Target, 4-carboxymethyl-4-methylbutenolide mutase from Pseudomonas reinekei: MIRILYLLVKPESMSHEQFRKECVVHFQMSAGMPGLHKYEVRLVAGNPTDTHVPYLDVGRIDAIGECWFASEEQYQVYMESDIRKAWFEHGKYFIGQLKPFVTEELV

Starting antibody Fv, numbered sequentially along each chain: VH: QVQLVQSGAEVKKPGSSVKVSCKASGGSYDIYYVHWVRQAPGQGLEWMGEILPPYGTTDYNQRFKGRVTITADESTSTAYMELSSLRSEDTAVYYCARKDYSDEKKYKVIWGQGTLVTVSS VL: DIVMTQTPLSLSVTPGQPASISCRSSQSLLFLFDDQLLHWYLQKPGQSPQLLIYEASNRYSGVPDRFSGSGSGTDFTLKISRVEAEDVGVYYCMQDLQFPYTFGQGTKLEIK

Predicted complex (target, then binder):
Amino acid sequence: MIRILYLLVKPESMSHEQFRKECVVHFQMSAGMPGLHKYEVRLVAGNPTDTHVPYLDVGRIDAIGECWFASEEQYQVYMESDIRKAWFEHGKYFIGQLKPFVTEELV
Amino acid sequence: QVQLVQSGAEVKKPGSSVKVSCKASGGSYDIYYVHWVRQAPGQGLEWMGEILPPYGTTDYNQRFKGRVTITADESTSTAYMELSSLRSEDTAVYYCARKDYSDEKKYKVIWGQGTLVTVSS
Amino acid sequence: DIVMTQTPLSLSVTPGQPASISCRSSQSLLFLFDDQLLHWYLQKPGQSPQLLIYEASNRYSGVPDRFSGSGSGTDFTLKISRVEAEDVGVYYCMQDLQFPYTFGQGTKLEIK
Repeated sequence: MIRILYLLVKPESMSHEQFRKECVVHFQMSAGMPGLHKYEVRLVAGNPTDTHVPYLDVGRIDAIGECWFASEEQYQVYMESDIRKAWFEHGKYFIGQLKPFVTEELV
Repeated sequence: QVQLVQSGAEVKKPGSSVKVSCKASGGSYDIYYVHWVRQAPGQGLEWMGEILPPYGTTDYNQRFKGRVTITADESTSTAYMELSSLRSEDTAVYYCARKDYSDEKKYKVIWGQGTLVTVSS
Repeated sequence: DIVMTQTPLSLSVTPGQPASISCRSSQSLLFLFDDQLLHWYLQKPGQSPQLLIYEASNRYSGVPDRFSGSGSGTDFTLKISRVEAEDVGVYYCMQDLQFPYTFGQGTKLEIK
């Protein structure tokens, strides 16, 4: 299973309310997406403060998204899909900044 | 094959509004975007904004923000662009263009015939 | 805004000869891993624009193979290997990487 994690920052001109609405639209568009096994998005509700842990300062993050792919072959199906391009075009509306992480399962 | 038919030419006075329609006929796609592009006489192409009609998401060229409203009516397969507070500089041909996405029917881009809007006293 | 600069702005070509149009963007048009979000349109006299080349190098359906696109990043080229009479019009490059989407100034192609 290939998993890509995304940190999302909304555009400065977009309200949090509109950002949440567009996150839901983005999720709805993911239904039946070629090659995509699963998509999730979570809003960042807050940042815990604990004096026992040095925190990484990354600035404000508004949401965390995640894509699952069953195999490299399915990832290539997804990458070559015109439907995926429509999905990324929607991302331009509500994602001001994006940081992807390709992850490796350890446990 | 999708075809786009726009509303007819209009002559408007400065300060008024115009609303141009763009009706799609023919095929149906699950995901599509409708763009609006204008062209002043003897000038190049200028992107005004777009809408994702199934969901209503819009974005506008900041140059026009506050004067441009793009809407869609899925029941009639029609998109609309309304430009308010018209100036003589808004005299142009206004085009709609549709980008359709489908794994069965490769990427398609279709343009309407254009609508001339003339703003004069 | 991403500025799109075309050269030349006007081109007069003898039928059967090649033509080449350059487009330069003010920033890279590479989207994510491999998509070059640069497109070429032709507007024939009295007509709406029509797509010729999408994503820098892909010919749109029905476009003759004498048209080709190349380039990446900030520098892109449209080539016509053998110009024909029906190729007259204004050629535009266009980017859809970043709002607002922008076009080049256009290149008018004429037959001499």

All structures and outcomes here are computed predictions; no binding was measured.

## Trial 1

Relative to the starting design, the predicted binding outcome for heavy-chain p.Thr58Ser/light-chain p.Asp35Glu is a gain. Heavy-chain position 58 still only grazes target Tyr93, and the longer light-chain Glu35 keeps the salt bridge to target Arg84. Light-chain Tyr101 gains hydrogen bonds to target Glu89 and Lys92, while heavy-chain Lys99 loses its bridge to that glutamate. Neither mutation can be credited alone, and both enter the baseline.

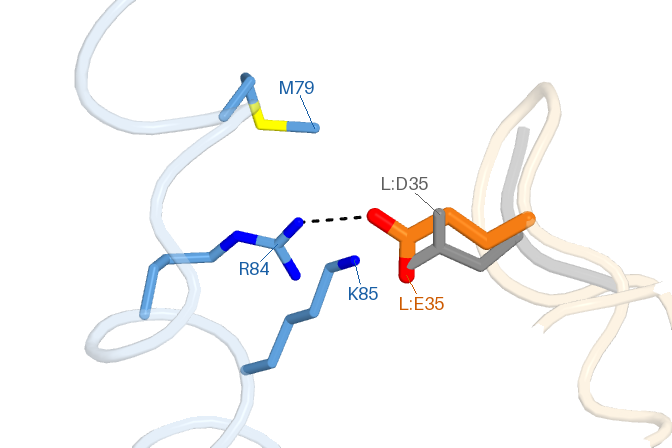
Light-chain p.Asp35Glu, old side chain gray and new orange, with target Met79, Arg84 and Lys85 in blue. In every panel, a dashed line is a polar contact in that particular model; a bond that most other predictions lack is treated as absent in the text.

## Trial 2

The heavy-chain p.Thr57Arg/light-chain p.Leu32Phe pair leaves predicted affinity about unchanged. Arginine turns a hydrogen bond with target Glu22 into a salt bridge and reaches Val25, but gives up packing against His90 and Tyr93. Phenylalanine extends leucine's contact with target Phe88 to Tyr6, Leu98 and Pro100. Gains and losses may cancel, and the baseline stands.

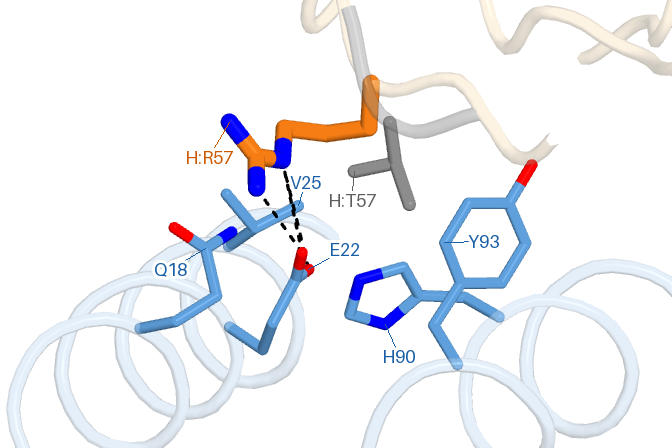
Heavy-chain p.Thr57Arg with target Glu22, Val25, His90 and Tyr93.

## Trial 3

In the heavy-chain p.Ile51Phe/p.Tyr101Lys variant, predicted recognition of the target is far poorer. The isoleucine is peripheral, whereas the tyrosine lies against target Asp82, Lys85 and Ala86 and hydrogen-bonds to Glu89. Losing this ring is a plausible cause, but the variant cannot be placed reliably on the target. Neither mutation is kept.

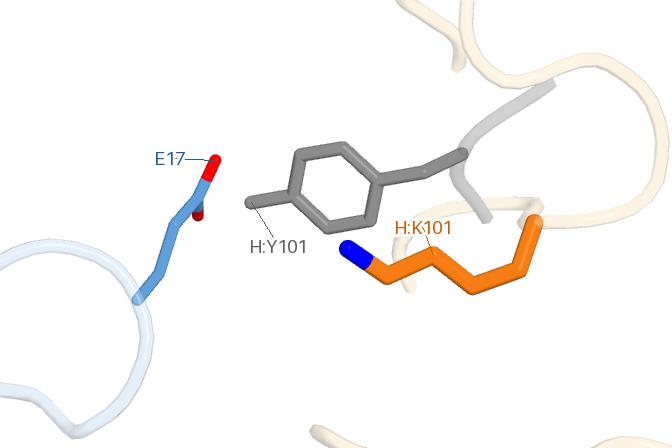
Heavy-chain p.Tyr101Lys, with the old binder laid onto the new pose and target Glu17 drawn.

## Trial 4

With heavy-chain p.Tyr33Lys/light-chain p.Asp96Gln, the antibody is expected to grip the target far less well. The tyrosine hydrogen-bonds to the target backbone at Ala86 and His90 and rests against Ala86, Glu89 and Tyr93. Lysine retains only Glu89, through a salt bridge that apparently cannot replace the ring's fit. Glutamine preserves a backbone hydrogen bond with target Lys92 and also bonds to Glu89. Both mutations are dropped.

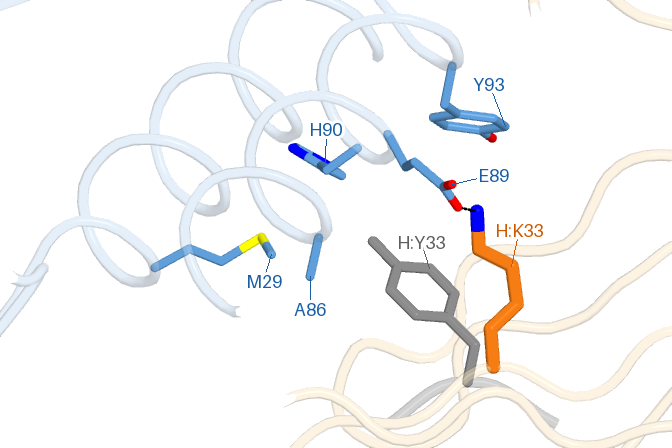
Heavy-chain p.Tyr33Lys with target Ala86, Glu89, His90 and Tyr93.

## Trial 5

The computed change in binding for heavy-chain p.Thr57Leu/p.Lys106Thr is a decrease. Leucine keeps contact with target Tyr93 but loses His90 and the hydrogen bond to Glu22. The missing hydroxyl may outweigh a new backbone hydrogen bond from heavy-chain Thr106 to target Asp82. The baseline is unchanged.

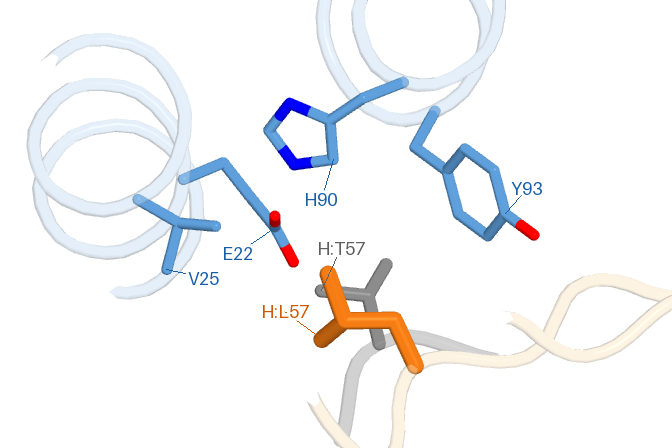
Heavy-chain p.Thr57Leu with target Glu22, His90 and Tyr93.

## Trial 6

The complex bearing heavy-chain p.Thr57Val/light-chain p.Glu55Trp is predicted to be looser than the baseline. Valine resembles threonine in shape and still touches target Glu22 and Tyr93, but its side chain cannot hydrogen-bond. Tryptophan replaces a salt bridge to target Lys85 with packing. Either polar loss could be responsible, and the pair is discarded.

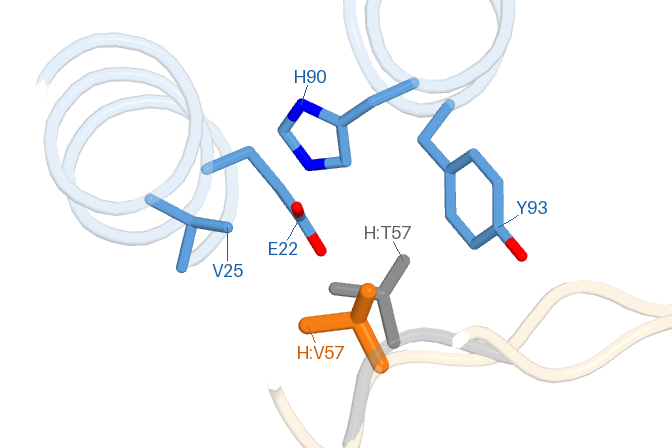
Heavy-chain p.Thr57Val with target Glu22, His90 and Tyr93.

## Trial 7

For heavy-chain p.Tyr33Leu/light-chain p.Glu35Gln, the modelled binding outcome is a loss. Leucine touches only target Glu89, forfeiting tyrosine's hydrogen bonds to the target backbone and its broader packing. Glutamine reduces the salt bridge with target Arg84 to a hydrogen bond. As in trial 4, the tyrosine appears hard to replace, although it is not changed alone. Neither mutation is retained.

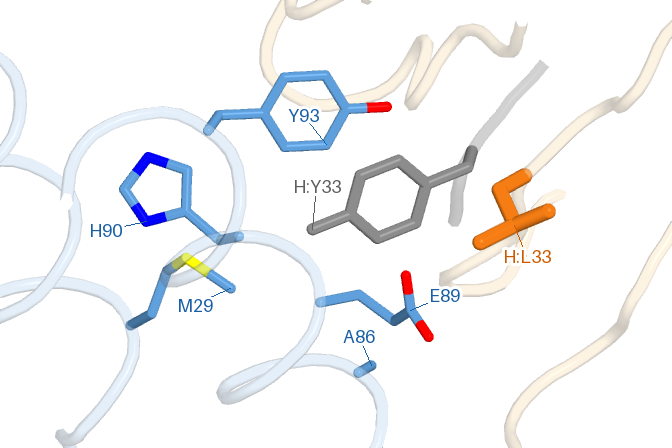
Heavy-chain p.Tyr33Leu with target Ala86, Glu89, His90 and Tyr93.

## Trial 8

The heavy-chain p.Ser102Met/light-chain p.Leu97Gln pair severely compromises predicted affinity. The original serine only brushes target Asp82 and Ile83, as the leucine does Lys92. The variant has no dependable modelled orientation, and such marginal contacts do not explain so large a loss. The baseline stands.

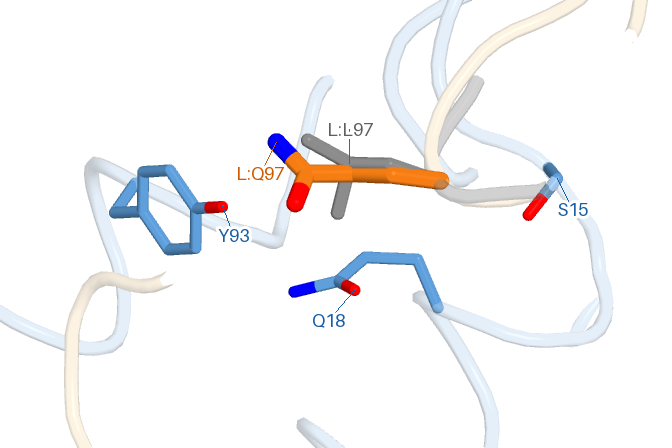
Light-chain p.Leu97Gln, with the old binder laid onto the new pose and target Ser15, Gln18 and Tyr93 drawn.

## Trial 9

In the heavy-chain p.Ser58Met/light-chain p.Tyr101Leu variant, modelled recognition is probably poorer. Methionine, like serine, hardly reaches target Tyr93. Leucine makes no stable contact where tyrosine hydrogen-bonds to target Glu89 and Lys92, which may contribute, although the outcome is uncertain. Both mutations are set aside.

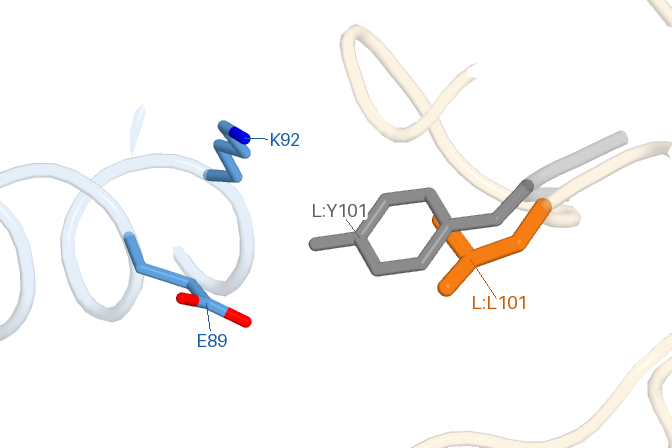
Light-chain p.Tyr101Leu with target Glu89 and Lys92.

## Trial 10

With heavy-chain p.Ile51Met/light-chain p.Glu35Asp, the antibody is predicted to grip the target about as well as the baseline does. Methionine stays peripheral, and the shorter aspartate loses the salt bridge to target Arg84. Bridges from heavy-chain Lys99 and Lys105 to target Glu89 and Glu80, respectively, may compensate. The pair is not adopted.

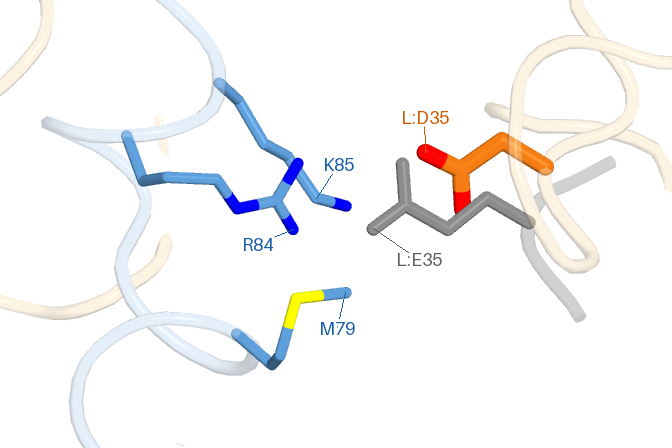
Light-chain p.Glu35Asp with target Met79, Arg84 and Lys85.

## Trial 11

For heavy-chain p.Thr57Arg/p.Ser58Thr, computed binding decreases. Arginine again bridges to target Glu22 and now hydrogen-bonds to the Tyr93 backbone, while heavy-chain position 58 stays marginal. Heavy-chain Tyr33 loses its packing against target Tyr93, a possible cost. Since the same arginine appears in the neutral trial 2, it cannot be blamed alone. The baseline is retained.

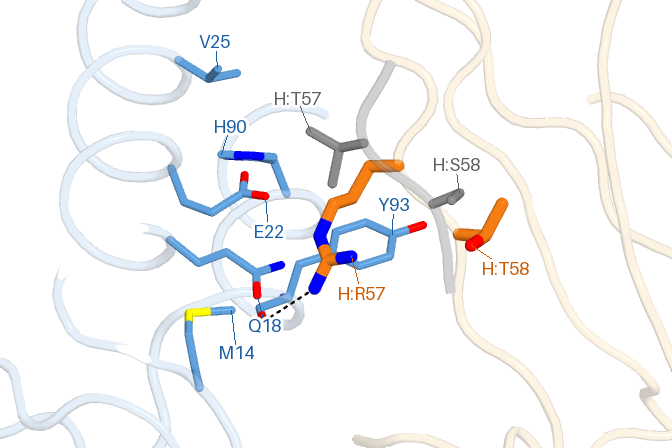
Heavy-chain p.Thr57Arg/p.Ser58Thr with target Glu22, Val25, His90 and Tyr93.

## Trial 12

The complex bearing heavy-chain p.Tyr55Val/light-chain p.Tyr101Glu is expected to be much looser than the baseline. The smaller valine keeps target Val25 but no longer reaches Met29. Glutamate replaces hydrogen bonds to target Glu89 and Lys92 with a bridge to Lys92, placing its charge close to Glu89. Repulsion and lost hydrophobic cover may both contribute. Neither mutation is kept.

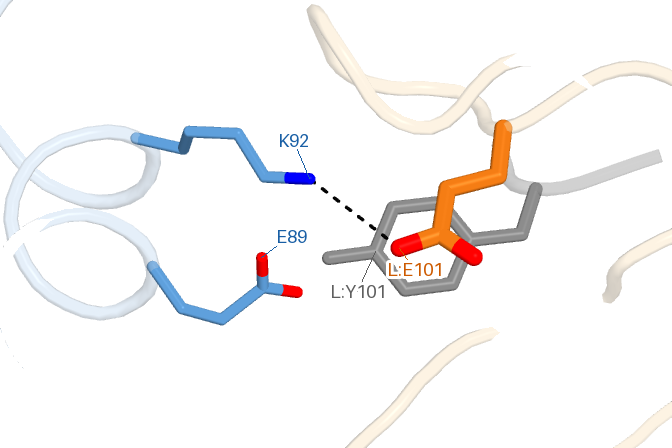
Light-chain p.Tyr101Glu with target Glu89 and Lys92.

## Trial 13

The predicted binding outcome for light-chain p.Glu35Pro/p.Leu37Glu is neutral. Proline abandons the salt bridge to target Arg84, while the new glutamate forms one with Lys92, which leucine scarcely reaches. One charge pair may substitute for the other. The baseline stands.

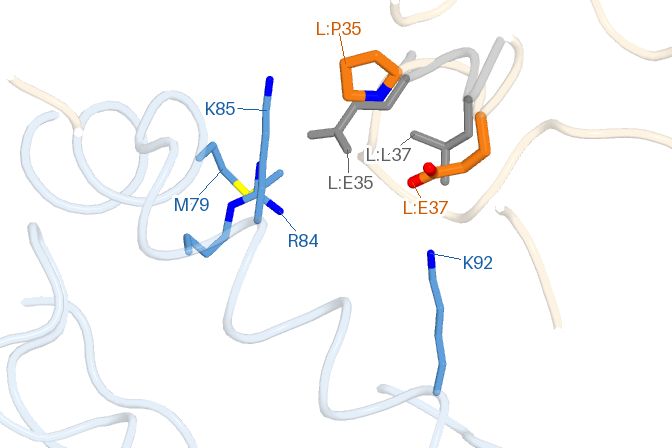
Light-chain p.Glu35Pro/p.Leu37Glu with target Arg84, Lys85 and Lys92.

## Trial 14

The heavy-chain p.Tyr55Gly/p.Tyr101Asn pair sharply lowers predicted affinity. It removes the ring covering target Val25 and Met29 and the ring lying along Asp82, Lys85 and Ala86. No reliable arrangement of the complex emerges. Together with trials 3 and 12, this suggests that these surfaces favor large aromatic side chains. Both mutations are dropped.

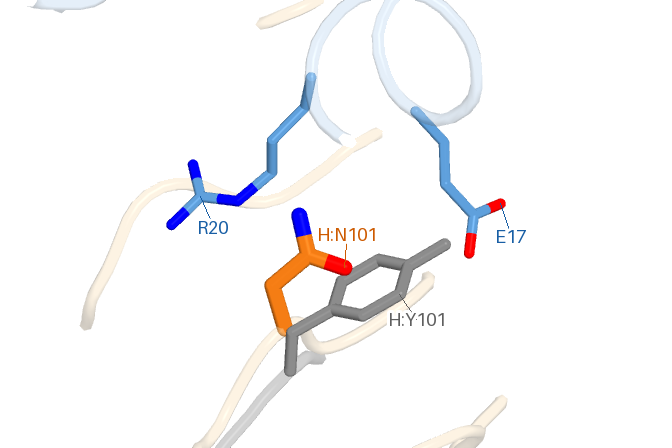
Heavy-chain p.Tyr101Asn, with the old binder laid onto the new pose and target Glu17 and Arg20 drawn.

## Trial 15

In the heavy-chain p.Asp103Lys/p.Lys106His variant, predicted recognition is better. The aspartate hydrogen-bonds to target Ser81 and the Asp82 backbone, whereas the incoming lysine lies against Ile83. Histidine, like its predecessor, only skims target Asp82. Removing an acid near that aspartate may help, as may new packing of heavy-chain Asp30 and Ile31 against target Ile83 and Met29, respectively. Both mutations join the baseline.

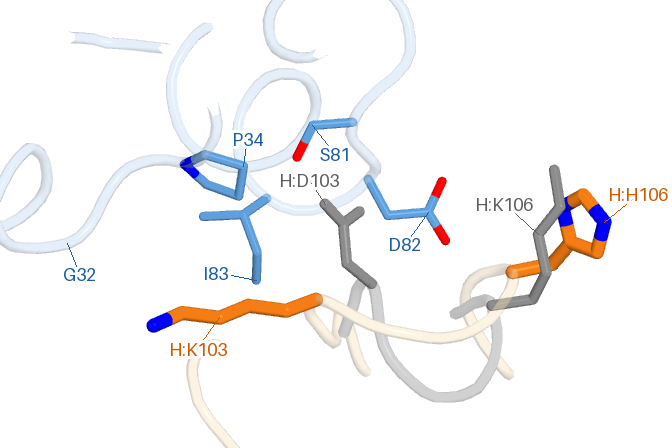
Heavy-chain p.Asp103Lys/p.Lys106His with target Pro34, Ser81, Asp82 and Ile83.

## Trial 16

With heavy-chain p.His106Lys/light-chain p.Leu97Ser, the modelled grip on the target is about the same. The positions remain at the fringe, near target Asp82 and Lys92, respectively. Tolerance of the reversion hints that heavy-chain Lys103 matters more in trial 15, though the accompanying serine prevents a clean assignment. Neither mutation is carried forward.

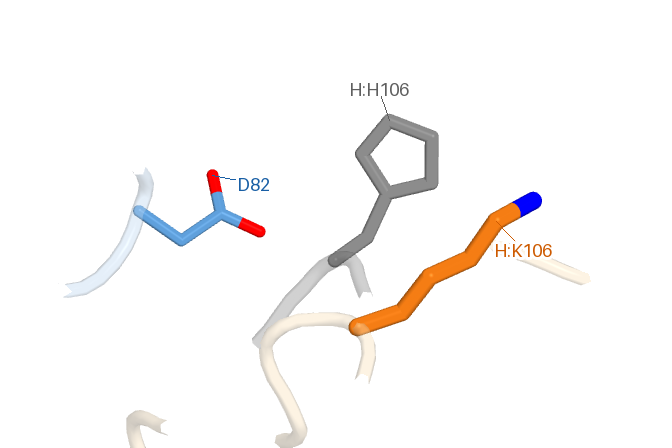
Heavy-chain p.His106Lys with target Asp82.

## Trial 17

The computed change in binding for heavy-chain p.Asp59Met/light-chain p.Leu32Tyr is an increase. Methionine meets target Tyr93 as aspartate does, but its nonpolar side chain may suit the ring better. Tyrosine extends leucine's contact with target Phe88 to Leu98, and neighboring light-chain Phe31 and Phe33 also gain packing. The contributions are not separated, and both mutations enter the baseline.

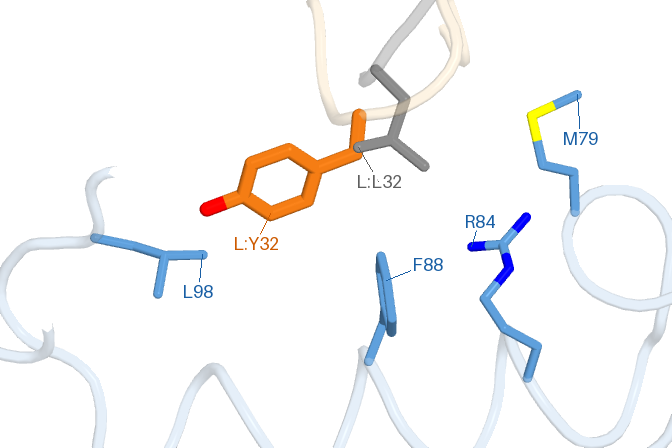
Light-chain p.Leu32Tyr with target Met79, Arg84, Phe88 and Leu98.

## Trial 18

The complex bearing heavy-chain p.Tyr33His/p.Glu50Phe is predicted to be far looser than the baseline. Histidine touches target Ala86 and hydrogen-bonds to Glu89, but loses the backbone hydrogen bonds and the Tyr93 contact. Phenylalanine removes a like charge near target Glu89, yet sacrifices glutamate's packing and hydrogen bond with Tyr93. These losses seem to outweigh any electrostatic relief, and the pair is rejected.

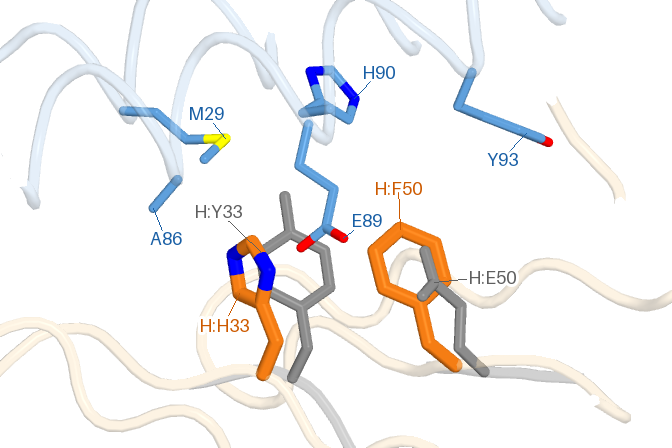
Heavy-chain p.Tyr33His/p.Glu50Phe with target Ala86, Glu89, His90 and Tyr93.

## Final design

The best design, from trial 17, carries heavy-chain p.Thr58Ser/p.Asp59Met/p.Asp103Lys/p.Lys106His and light-chain p.Leu32Tyr/p.Asp35Glu. It is predicted to bind far better than the starting antibody, with a confidently modelled interface.

Final sequence: VH: QVQLVQSGAEVKKPGSSVKVSCKASGGSYDIYYVHWVRQAPGQGLEWMGEILPPYGTSMYNQRFKGRVTITADESTSTAYMELSSLRSEDTAVYYCARKDYSKEKHYKVIWGQGTLVTVSS VL: DIVMTQTPLSLSVTPGQPASISCRSSQSLLFYFDEQLLHWYLQKPGQSPQLLIYEASNRYSGVPDRFSGSGSGTDFTLKISRVEAEDVGVYYCMQDLQFPYTFGQGTKLEIK

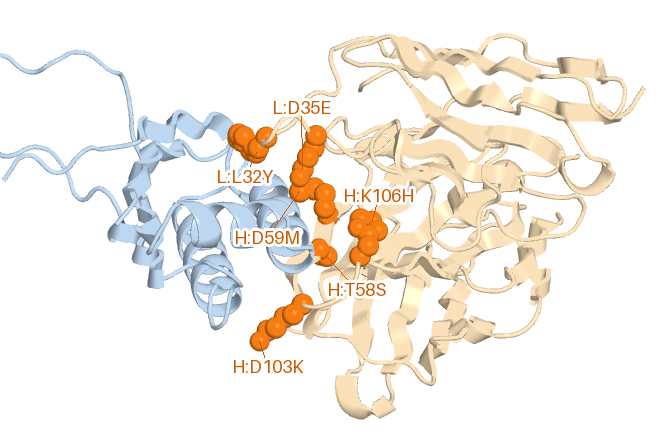
The final complex, target pale blue and binder pale orange, with side chains that differ from the start as orange spheres.

The predictions favor aromatic cover of this mostly helical site, with hydroxyl groups placed for hydrogen bonding, although paired mutations make each assignment an inference. Heavy-chain Tyr33 appears central, bonding to the target backbone at Ala86 and His90. Heavy-chain Tyr55 covers target Val25 and Met29, and heavy-chain Tyr101 spans target Asp82 to Glu89. Light-chain Phe31, Tyr32 and Phe33 gather around target Phe88, while heavy-chain Met59 and light-chain Phe99 offer nonpolar surface to target Tyr93.

The favored polar partners are heavy-chain Thr57 for target Glu22, heavy-chain Glu50 for target Tyr93, and light-chain Glu55 for target Lys85. The bridge from light-chain Glu35 to target Arg84 seems more negotiable, and lysine appears preferable to aspartate at heavy-chain position 103. The predictions disfavor replacing the interface tyrosines, putting aliphatic residues at heavy-chain position 57, and adding an acid beside target Glu89. An extra salt bridge alone is no assurance of better predicted binding.